The target is an amidohydrolase family protein from an Actinomycetes bacterium.

Target sequence: MLQPQVLETLKEIAHLGLTLDYVAINDAHIHAIAQVAGKIPSLKIVVDHAAKPDIAGHVLHPWKESMAALASNPQIFTKFSGFNTLSSPQWTVDDWRPYFEHIIDVFTPNRVMTGSDWPFSALANGYSTVWRAQQELIATLSIADQEKIARTTAINFYSLEI

Starting antibody Fv, with VH and VL each numbered sequentially: VH: EVQLQQSGAELVKPGASVKLSCTASGFTFSKSYIHWVKQRPEKGLEWIGRINPVRGTTKYDPKFQDKATITADTSSNTAYLQLSSLTSEDTAVYYCAGEYTSALIYWGQGTTLTVSS VL: DIQMTQSPASLSASVGETVTITCRASGNIFNSLAWYQQKQGKSPQLLVYNAKNLADGVPSRFSGSGSGTQYSLKINSLQPEDFGSYYCQHDLNNIWTFGGGTKLEIK

Backbone model:
Amino acid sequence: MLQPQVLETLKEIAHLGLTLDYVAINDAHIHAIAQVAGKIPSLKIVVDHAAKPDIAGHVLHPWKESMAALASNPQIFTKFSGFNTLSSPQWTVDDWRPYFEHIIDVFTPNRVMTGSDWPFSALANGYSTVWRAQQELIATLSIADQEKIARTTAINFYSLEI
Amino acid sequence: EVQLQQSGAELVKPGASVKLSCTASGFTFSKSYIHWVKQRPEKGLEWIGRINPVRGTTKYDPKFQDKATITADTSSNTAYLQLSSLTSEDTAVYYCAGEYTSALIYWGQGTTLTVSS
Amino acid sequence: DIQMTQSPASLSASVGETVTITCRASGNIFNSLAWYQQKQGKSPQLLVYNAKNLADGVPSRFSGSGSGTQYSLKINSLQPEDFGSYYCQHDLNNIWTFGGGTKLEIK
Repeated sequence: MLQPQVLETLKEIAHLGLTLDYVAINDAHIHAIAQVAGKIPSLKIVVDHAAKPDIAGHVLHPWKESMAALASNPQIFTKFSGFNTLSSPQWTVDDWRPYFEHIIDVFTPNRVMTGSDWPFSALANGYSTVWRAQQELIATLSIADQEKIARTTAINFYSLEI
Repeated sequence: EVQLQQSGAELVKPGASVKLSCTASGFTFSKSYIHWVKQRPEKGLEWIGRINPVRGTTKYDPKFQDKATITADTSSNTAYLQLSSLTSEDTAVYYCAGEYTSALIYWGQGTTLTVSS
Repeated sequence: DIQMTQSPASLSASVGETVTITCRASGNIFNSLAWYQQKQGKSPQLLVYNAKNLADGVPSRFSGSGSGTQYSLKINSLQPEDFGSYYCQHDLNNIWTFGGGTKLEIK
């Protein structure tokens, strides 16, 4: 449960039309931000790294259910980023697949974005093993959904002028 | 050039089922979602659901979840809408549409379904 | 669920006039909004996507605007071919939702 002074700050952020990037590291953090979304429906929230599931441990539960519940709040978005840091050193793209498919299913491509360092990350990371694995998963989606995740969703969430 | 060609008009009795088809050409069917939309006479548009043709995964408006079944056959570039337990409320024009850029850009010509005793 | 309220439900106007149609969402839809035109007896056609981007081939007299929960379609200098029905639609959540429609009739 968030303290009253934190909620007042978040209401001011919402009133100013600003966005909140949120790092959740456990299930309690996912539940806390869901409570904030219920109390402040106008607050624009993006959850970084898909709320850091334990990919190295191959653990889906309770993260899967908690993310589905979180995604019932249409003002909550998530980033498909940083899965390599959540993985064992010998990770493969198949280790990421169940987590990627789940966030696509529950948030839809309209509420999933890649990292916030575009366009530098798209150009500078074009040949990295991590970037290729991300693109392999994204390529399983329709062309329209690939465009959403790579660009449009972030533009809409952050209100970027392009 | 993209075209979505729908099957012809249907006249059916209450309680029956019907399967409508939508065939795409000039369209990357395997990489695009296909949607179905209902329009009753002199009424607005209602979204029924969509399918990812390659994965076979679907999403439906809850109002249609027990009424409609959407399928696809990628080898023939054809999507299908099956409607069951037909009633007079199912009398409508049904459109298929192709998704692009977060919108329904390609539309079929519509199929008129009449449910009459 | 995010509901869409479209207004007005019907509108009479003359050729050469400028009209505005509005859609109000029950929650922020983050510009994930499209506008469609449907002429009588025809399939819908996309006019605007992502709130303000004109689809290919749409005349510049059409424009979309808005943000958050309130969006508008403006048609400058109406032409005879512009009469028909107009629908907004959002696609942000799992349920794609159309507005109730606006019938634009010749005065």

Every structure here, and every gain, loss or tie, comes from computation rather than measurement.

## Step 1: VH Y33Q + VL N93Y

We begin with VH Y33Q + VL N93Y, which is predicted to destabilize the complex severely. Neither VH Tyr33 in CDR-H1 nor VL Asn93 in CDR-L3 has a lasting target contact beforehand, and the variant cannot be placed reliably. The contacts offer no explanation, and the starting design remains the baseline.

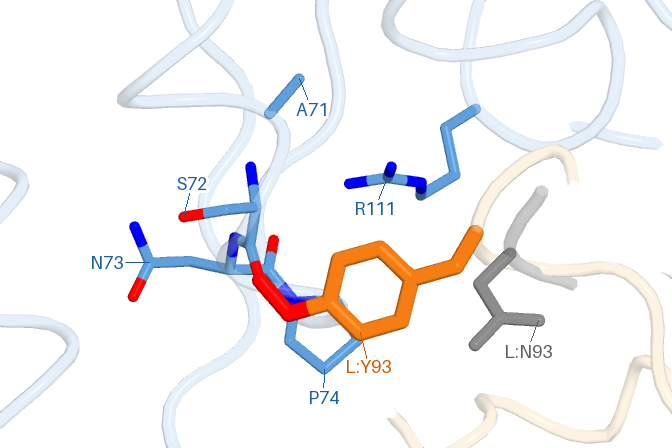
VL N93Y near target Asn73, Pro74 and Arg111, with the old side chain gray, the new one orange and target residues blue. Dashes in these pictures mark polar contacts in a single prediction; the description keeps to bonds found in a majority of the models.

## Step 2: VL S32T

VL S32T, in CDR-L1, is predicted to stabilize the complex. The serine makes no consistent contact, whereas threonine rests against the target's loop residue Asn110. Its extra methyl group probably fills a little space while preserving the hydroxyl. This becomes our baseline.

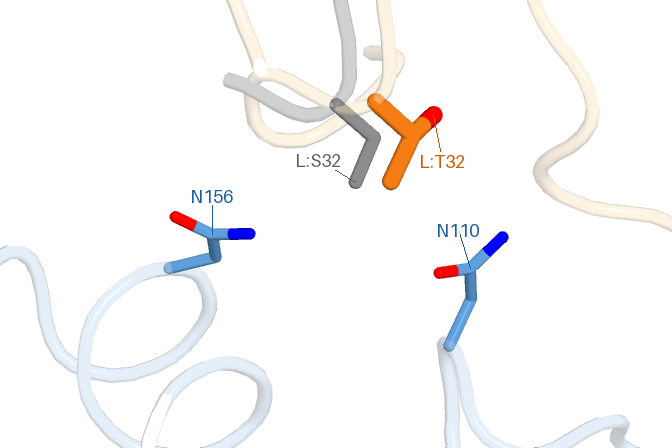
VL S32T with target Asn110 and Asn156.

## Step 3: VL F30L + VL N94L

With VL F30L + VL N94L, the prediction is a strongly destabilized complex. In the baseline, VL Phe30 of CDR-L1 nestles against target Lys44, Gln75, Phe77, Asn156 and Phe157, and its backbone hydrogen-bonds to Asn156. VL Asn94 of CDR-L3 only grazes the target around Thr108. The variant has no dependable pose, so we drop it. The lost ring is the natural suspect, but two residues have changed.

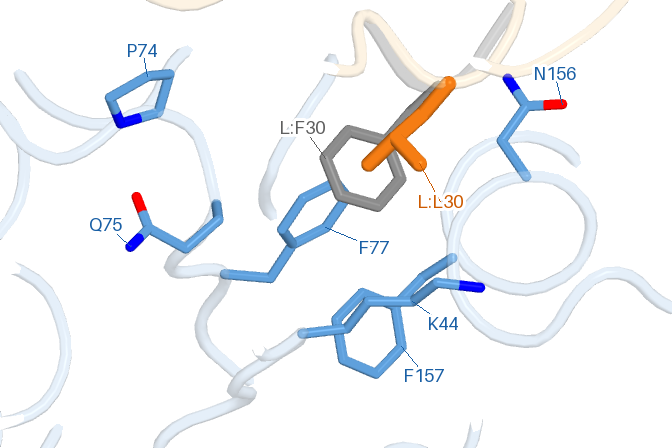
VL F30L laid onto the earlier design's pose, among target Lys44, Gln75, Phe77 and Phe157.

## Step 4: VL F30T

VL F30T alone is predicted to destabilize the complex greatly. Again the model finds no convincing placement, and this time one position is responsible. A small, branched threonine probably cannot cover the target's aromatic Phe77 and Phe157 as a broad ring does. VL Phe30 stays.

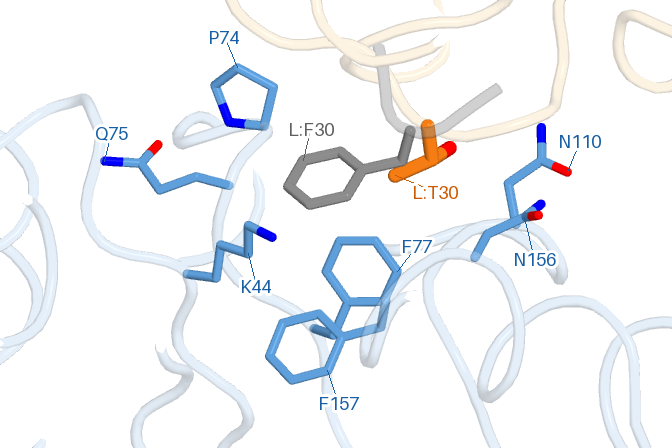
VL F30T laid onto the earlier design's pose, facing target Phe77, Asn156 and Phe157.

## Step 5: VH Y33L

For VH Y33L, predicted stability is essentially unchanged. Tyrosine and leucine both just brush the target's Asp145, so neither ring nor hydroxyl seems to contribute much at this stage. We keep the tyrosine.

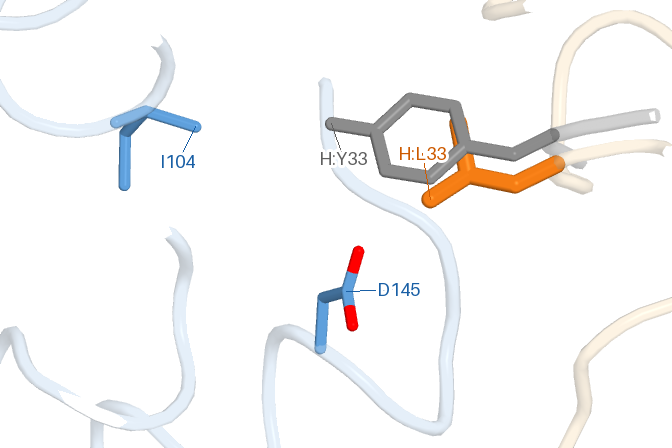
VH Y33L near target Ile104 and Asp145.

## Step 6: VH Y33E + VL F30V

The pair VH Y33E + VL F30V is predicted to destabilize the complex sharply, and we discard it. No trustworthy pose emerges. Valine removes the VL Phe30 ring, while glutamate could bring a negative charge close to target Asp145. Either might hurt, and this step cannot separate them.

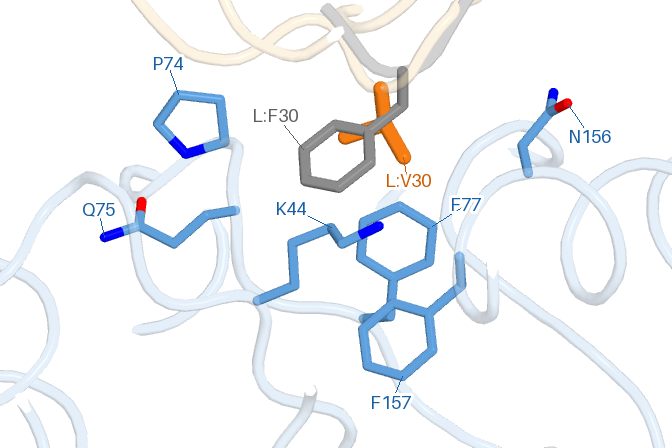
VL F30V with target Lys44, Gln75, Phe77 and Phe157.

## Step 7: VL T32F + VL L92P

Next comes VL T32F + VL L92P, predicted to destabilize the complex. The new VL Phe32 keeps the contact with target Asn110 and reaches Thr152 and Asn156, and VH Tyr33 gains a hydrogen bond to target Asp145. In CDR-L3, however, proline gives up the contacts of VL Leu92 with target Pro74 and Arg111. That loss, or proline's rigid backbone, may outweigh the gains. The baseline holds.

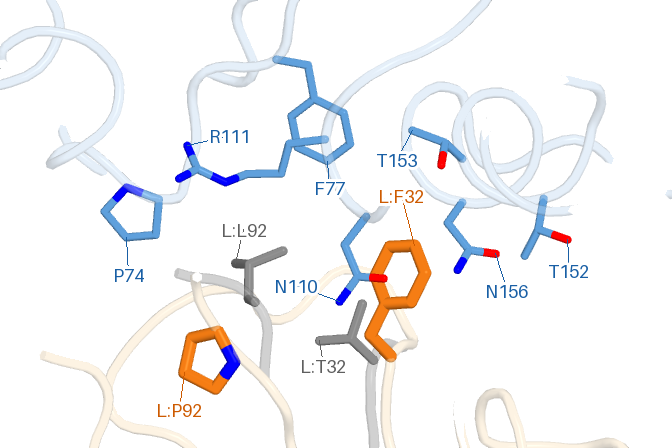
VL T32F + VL L92P beside target Pro74, Asn110, Arg111, Thr152 and Asn156.

## Step 8: VH V54A + VL L92F

VH V54A + VL L92F is predicted to stabilize the complex, and both mutations carry forward. VH position 54, in CDR-H2, has no persistent contact before or after. VL Phe92 retains target Pro74 and Arg111, extends to Phe77 and Asn110, and forms a backbone hydrogen bond to Asn110.

Elsewhere, VH Lys31 and Tyr33 settle onto target Ile143 and Ser142 respectively, while VL Ile2 leaves target Pro74 and VL Asp91 loses its hydrogen bond to target Asn110. Wider coverage by the ring is a plausible cause, but neither mutation is isolated here.

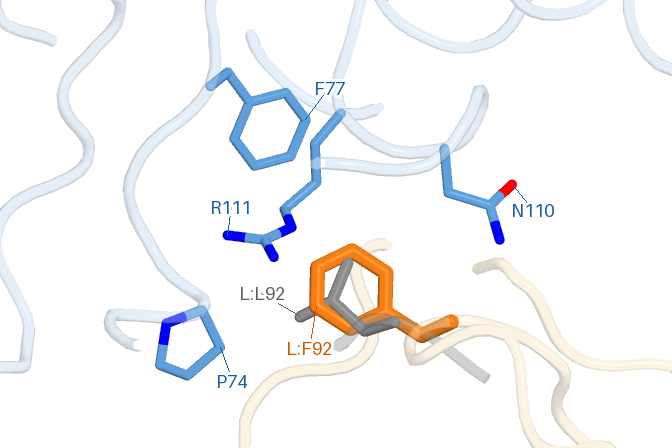
VL L92F with target Pro74, Phe77, Asn110 and Arg111.

## Step 9: VH P53L + VL I95M

The models predict that VH P53L + VL I95M stabilizes the complex, giving us a new baseline. Neither site, in CDR-H2 and CDR-L3 respectively, engages the target before or after. A salt bridge does appear between VH Glu99 and target Lys148, so the effect may be indirect, through loop shape.

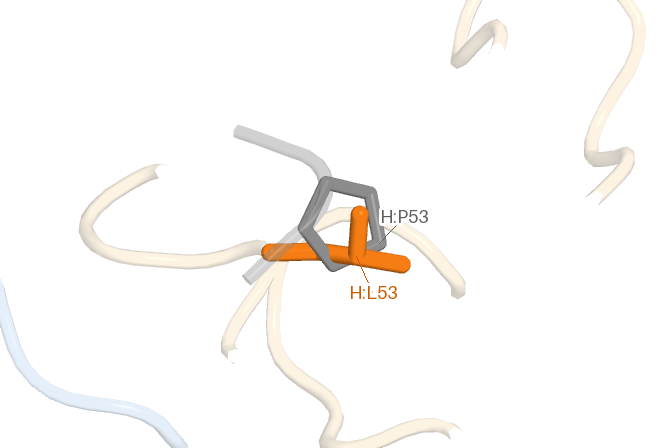
VH P53L, with no target residue close enough to draw.

## Step 10: VH L104S

A more stable complex is predicted for VH L104S, which we adopt. Neither leucine nor serine at this CDR-H3 position holds a target contact. Nearby, though, VH Ser102 now hydrogen-bonds to target Glu147 through both backbone and side chain, and VL Phe92 adds a backbone hydrogen bond to target Thr108. The VH Glu99 bridge to target Lys148 and the VL Asn50 hydrogen bond to target Asn156 disappear. The smaller residue perhaps lets the loop resettle.

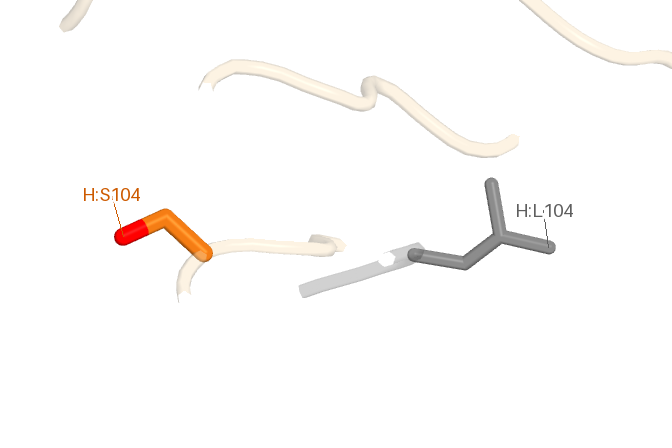
VH L104S, with the old binder laid onto the new pose and no target residue near enough to draw.

## Step 11: VL N94D

VL N94D is predicted to be neutral. Asparagine and aspartate have similar shapes and both lean on target Thr108, so the added charge seems to matter little. The baseline keeps asparagine.

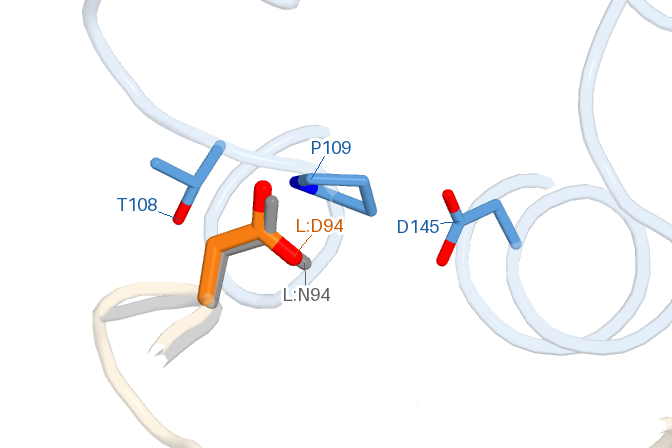
VL N94D near target Thr108, Pro109 and Asp145.

## Step 12: VL F92L

The reversion VL F92L leaves predicted stability about level. Leucine keeps target Arg111 and the backbone bond to Thr108, but lets go of Pro74, Phe77 and Asn110. VL Ile2 returns to target Pro74 and VH Glu99 to target Lys148, while VH Ser102 loses its side-chain bond to target Glu147. These exchanges may cancel, which cautions against crediting the ring alone for step 8. We stay with VL Phe92.

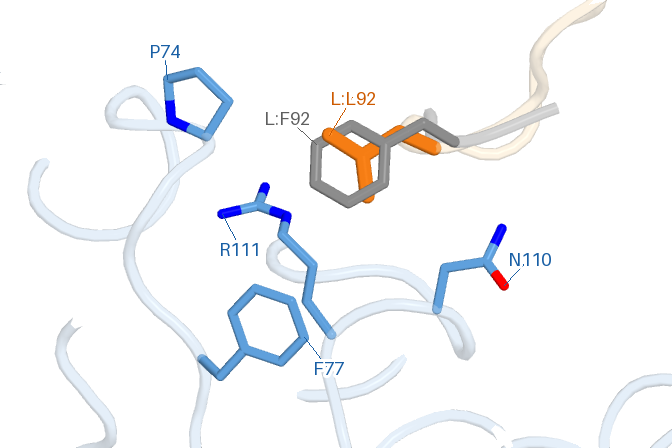
VL F92L facing target Pro74, Phe77, Asn110 and Arg111.

## Step 13: VH S32H

VH S32H, in CDR-H1, is predicted neither to stabilize nor to destabilize the complex. The serine skims target Ser142, and histidine finds no regular partner. Little seems to be at stake, and serine remains.

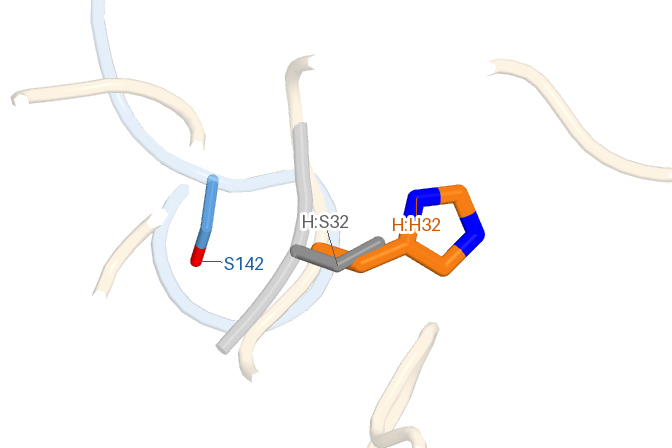
VH S32H near target Ser142.

## Step 14: VH R55N

With VH R55N, we see no appreciable change in predicted stability. VH Arg55 in CDR-H2, paired with target Glu101 in the starting design, now forms a salt bridge with target Asp105. Asparagine loses this and gains nothing. The bridge may barely repay the cost of pulling its charges from water. Arginine is retained.

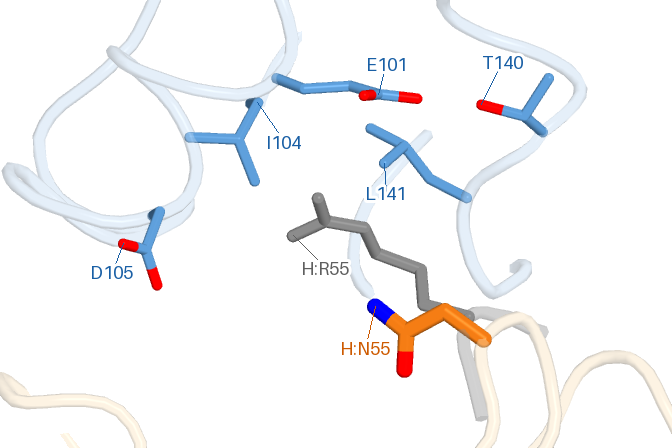
VH R55N with target Glu101, Asp105 and Thr140.

## Step 15: VL F30D + VL N93T

VL F30D + VL N93T is predicted to destabilize the complex. The aspartate forms a salt bridge with target Lys44, still meets Phe77 and keeps the backbone bond to Asn156, but loses Gln75 and Phe157. VL Thr93, like the asparagine before it, makes only glancing contact, and VL Asp91 loses a hydrogen bond to target Asn110 that it had regained. A charge pair seems a poor substitute for the ring, although threonine may share the blame. We reject the pair.

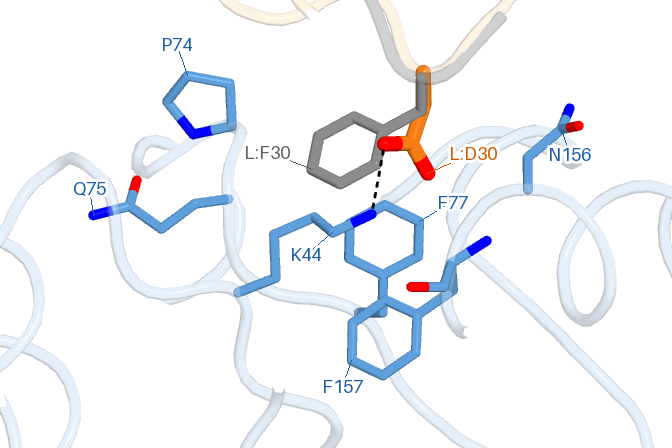
VL F30D among target Lys44, Gln75, Phe77, Asn156 and Phe157.

## Step 16: VH K59R

Predicted stability hardly moves with VH K59R, in CDR-H2. Both positively charged side chains only graze target Thr108. The backbone bond from VL Phe92 to that threonine disappears at no evident cost, and the baseline stands.

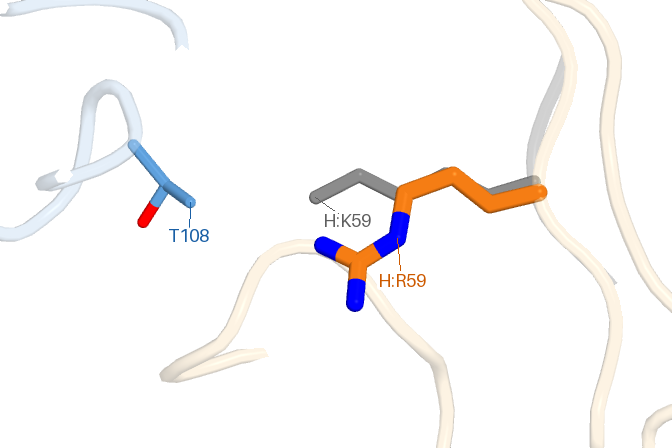
VH K59R near target Thr108.

## Step 17: VH R55K

VH R55K is also predicted to have a neutral effect, and is not kept. Lysine preserves the charge but loses the bridge to target Asp105, lightly touching Glu101 and Thr140 instead. As with asparagine, that bridge appears dispensable.

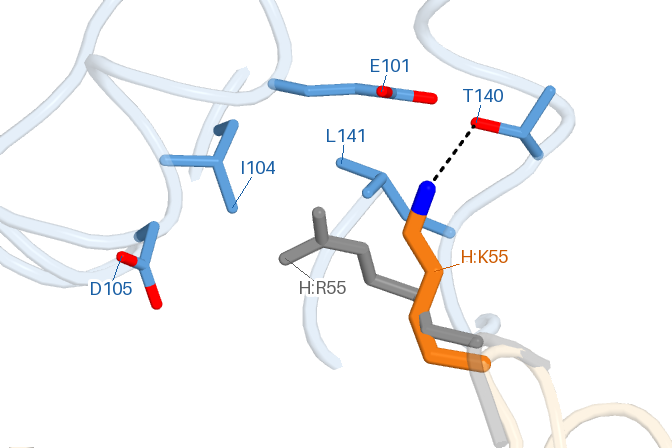
VH R55K with target Glu101, Asp105 and Thr140.

## What this target wants

The best design is the baseline from step 10, carrying VH P53L + V54A + L104S and VL S32T + L92F + I95M. Its complex is predicted to be far more stable than the starting one, with a confidently modelled interface.

Final sequence: VH: EVQLQQSGAELVKPGASVKLSCTASGFTFSKSYIHWVKQRPEKGLEWIGRINLARGTTKYDPKFQDKATITADTSSNTAYLQLSSLTSEDTAVYYCAGEYTSASIYWGQGTTLTVSS VL: DIQMTQSPASLSASVGETVTITCRASGNIFNTLAWYQQKQGKSPQLLVYNAKNLADGVPSRFSGSGSGTQYSLKINSLQPEDFGSYYCQHDFNNMWTFGGGTKLEIK

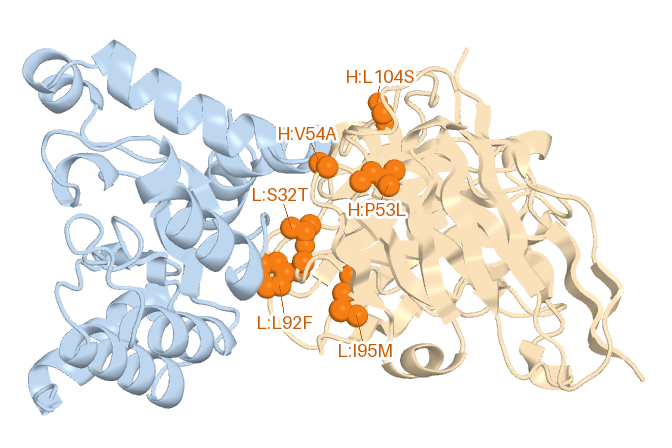
The final complex, with the target pale blue, the binder pale orange and side chains that differ from the start as orange spheres.

Above all, the predictions favor phenylalanine at VL 30, covering the patch around target Phe77 and Phe157. Beside it, they favor threonine over serine at VL 32, against target Asn110, and a sizeable hydrophobic residue, phenylalanine or leucine, at VL 92, against target Arg111. In the final model, VL Asp91 hydrogen-bonds to target Asn110 and pairs with Lys148, though it was never varied.

The heavy chain holds the target's stretch from Ala139 to Glu147. VH Lys31 and Tyr100 make backbone hydrogen bonds to target Ile143 and Ala144 respectively, VH Tyr33 and Ser102 bond to target Asp145 and Glu147, and VH Ala54 lies against target Leu141 and Ser142. Serine is favored over leucine at VH 104, apparently indirectly. VH 32, 55 and 59 and VL 94 accept the substitutions tried singly, without predicted gain.

The predictions argue most clearly against giving up the ring at VL 30, since every variant lacking it fares worse. Proline at VL 92 and glutamine or glutamate at VH 33 also warrant caution, though each appears only alongside another mutation.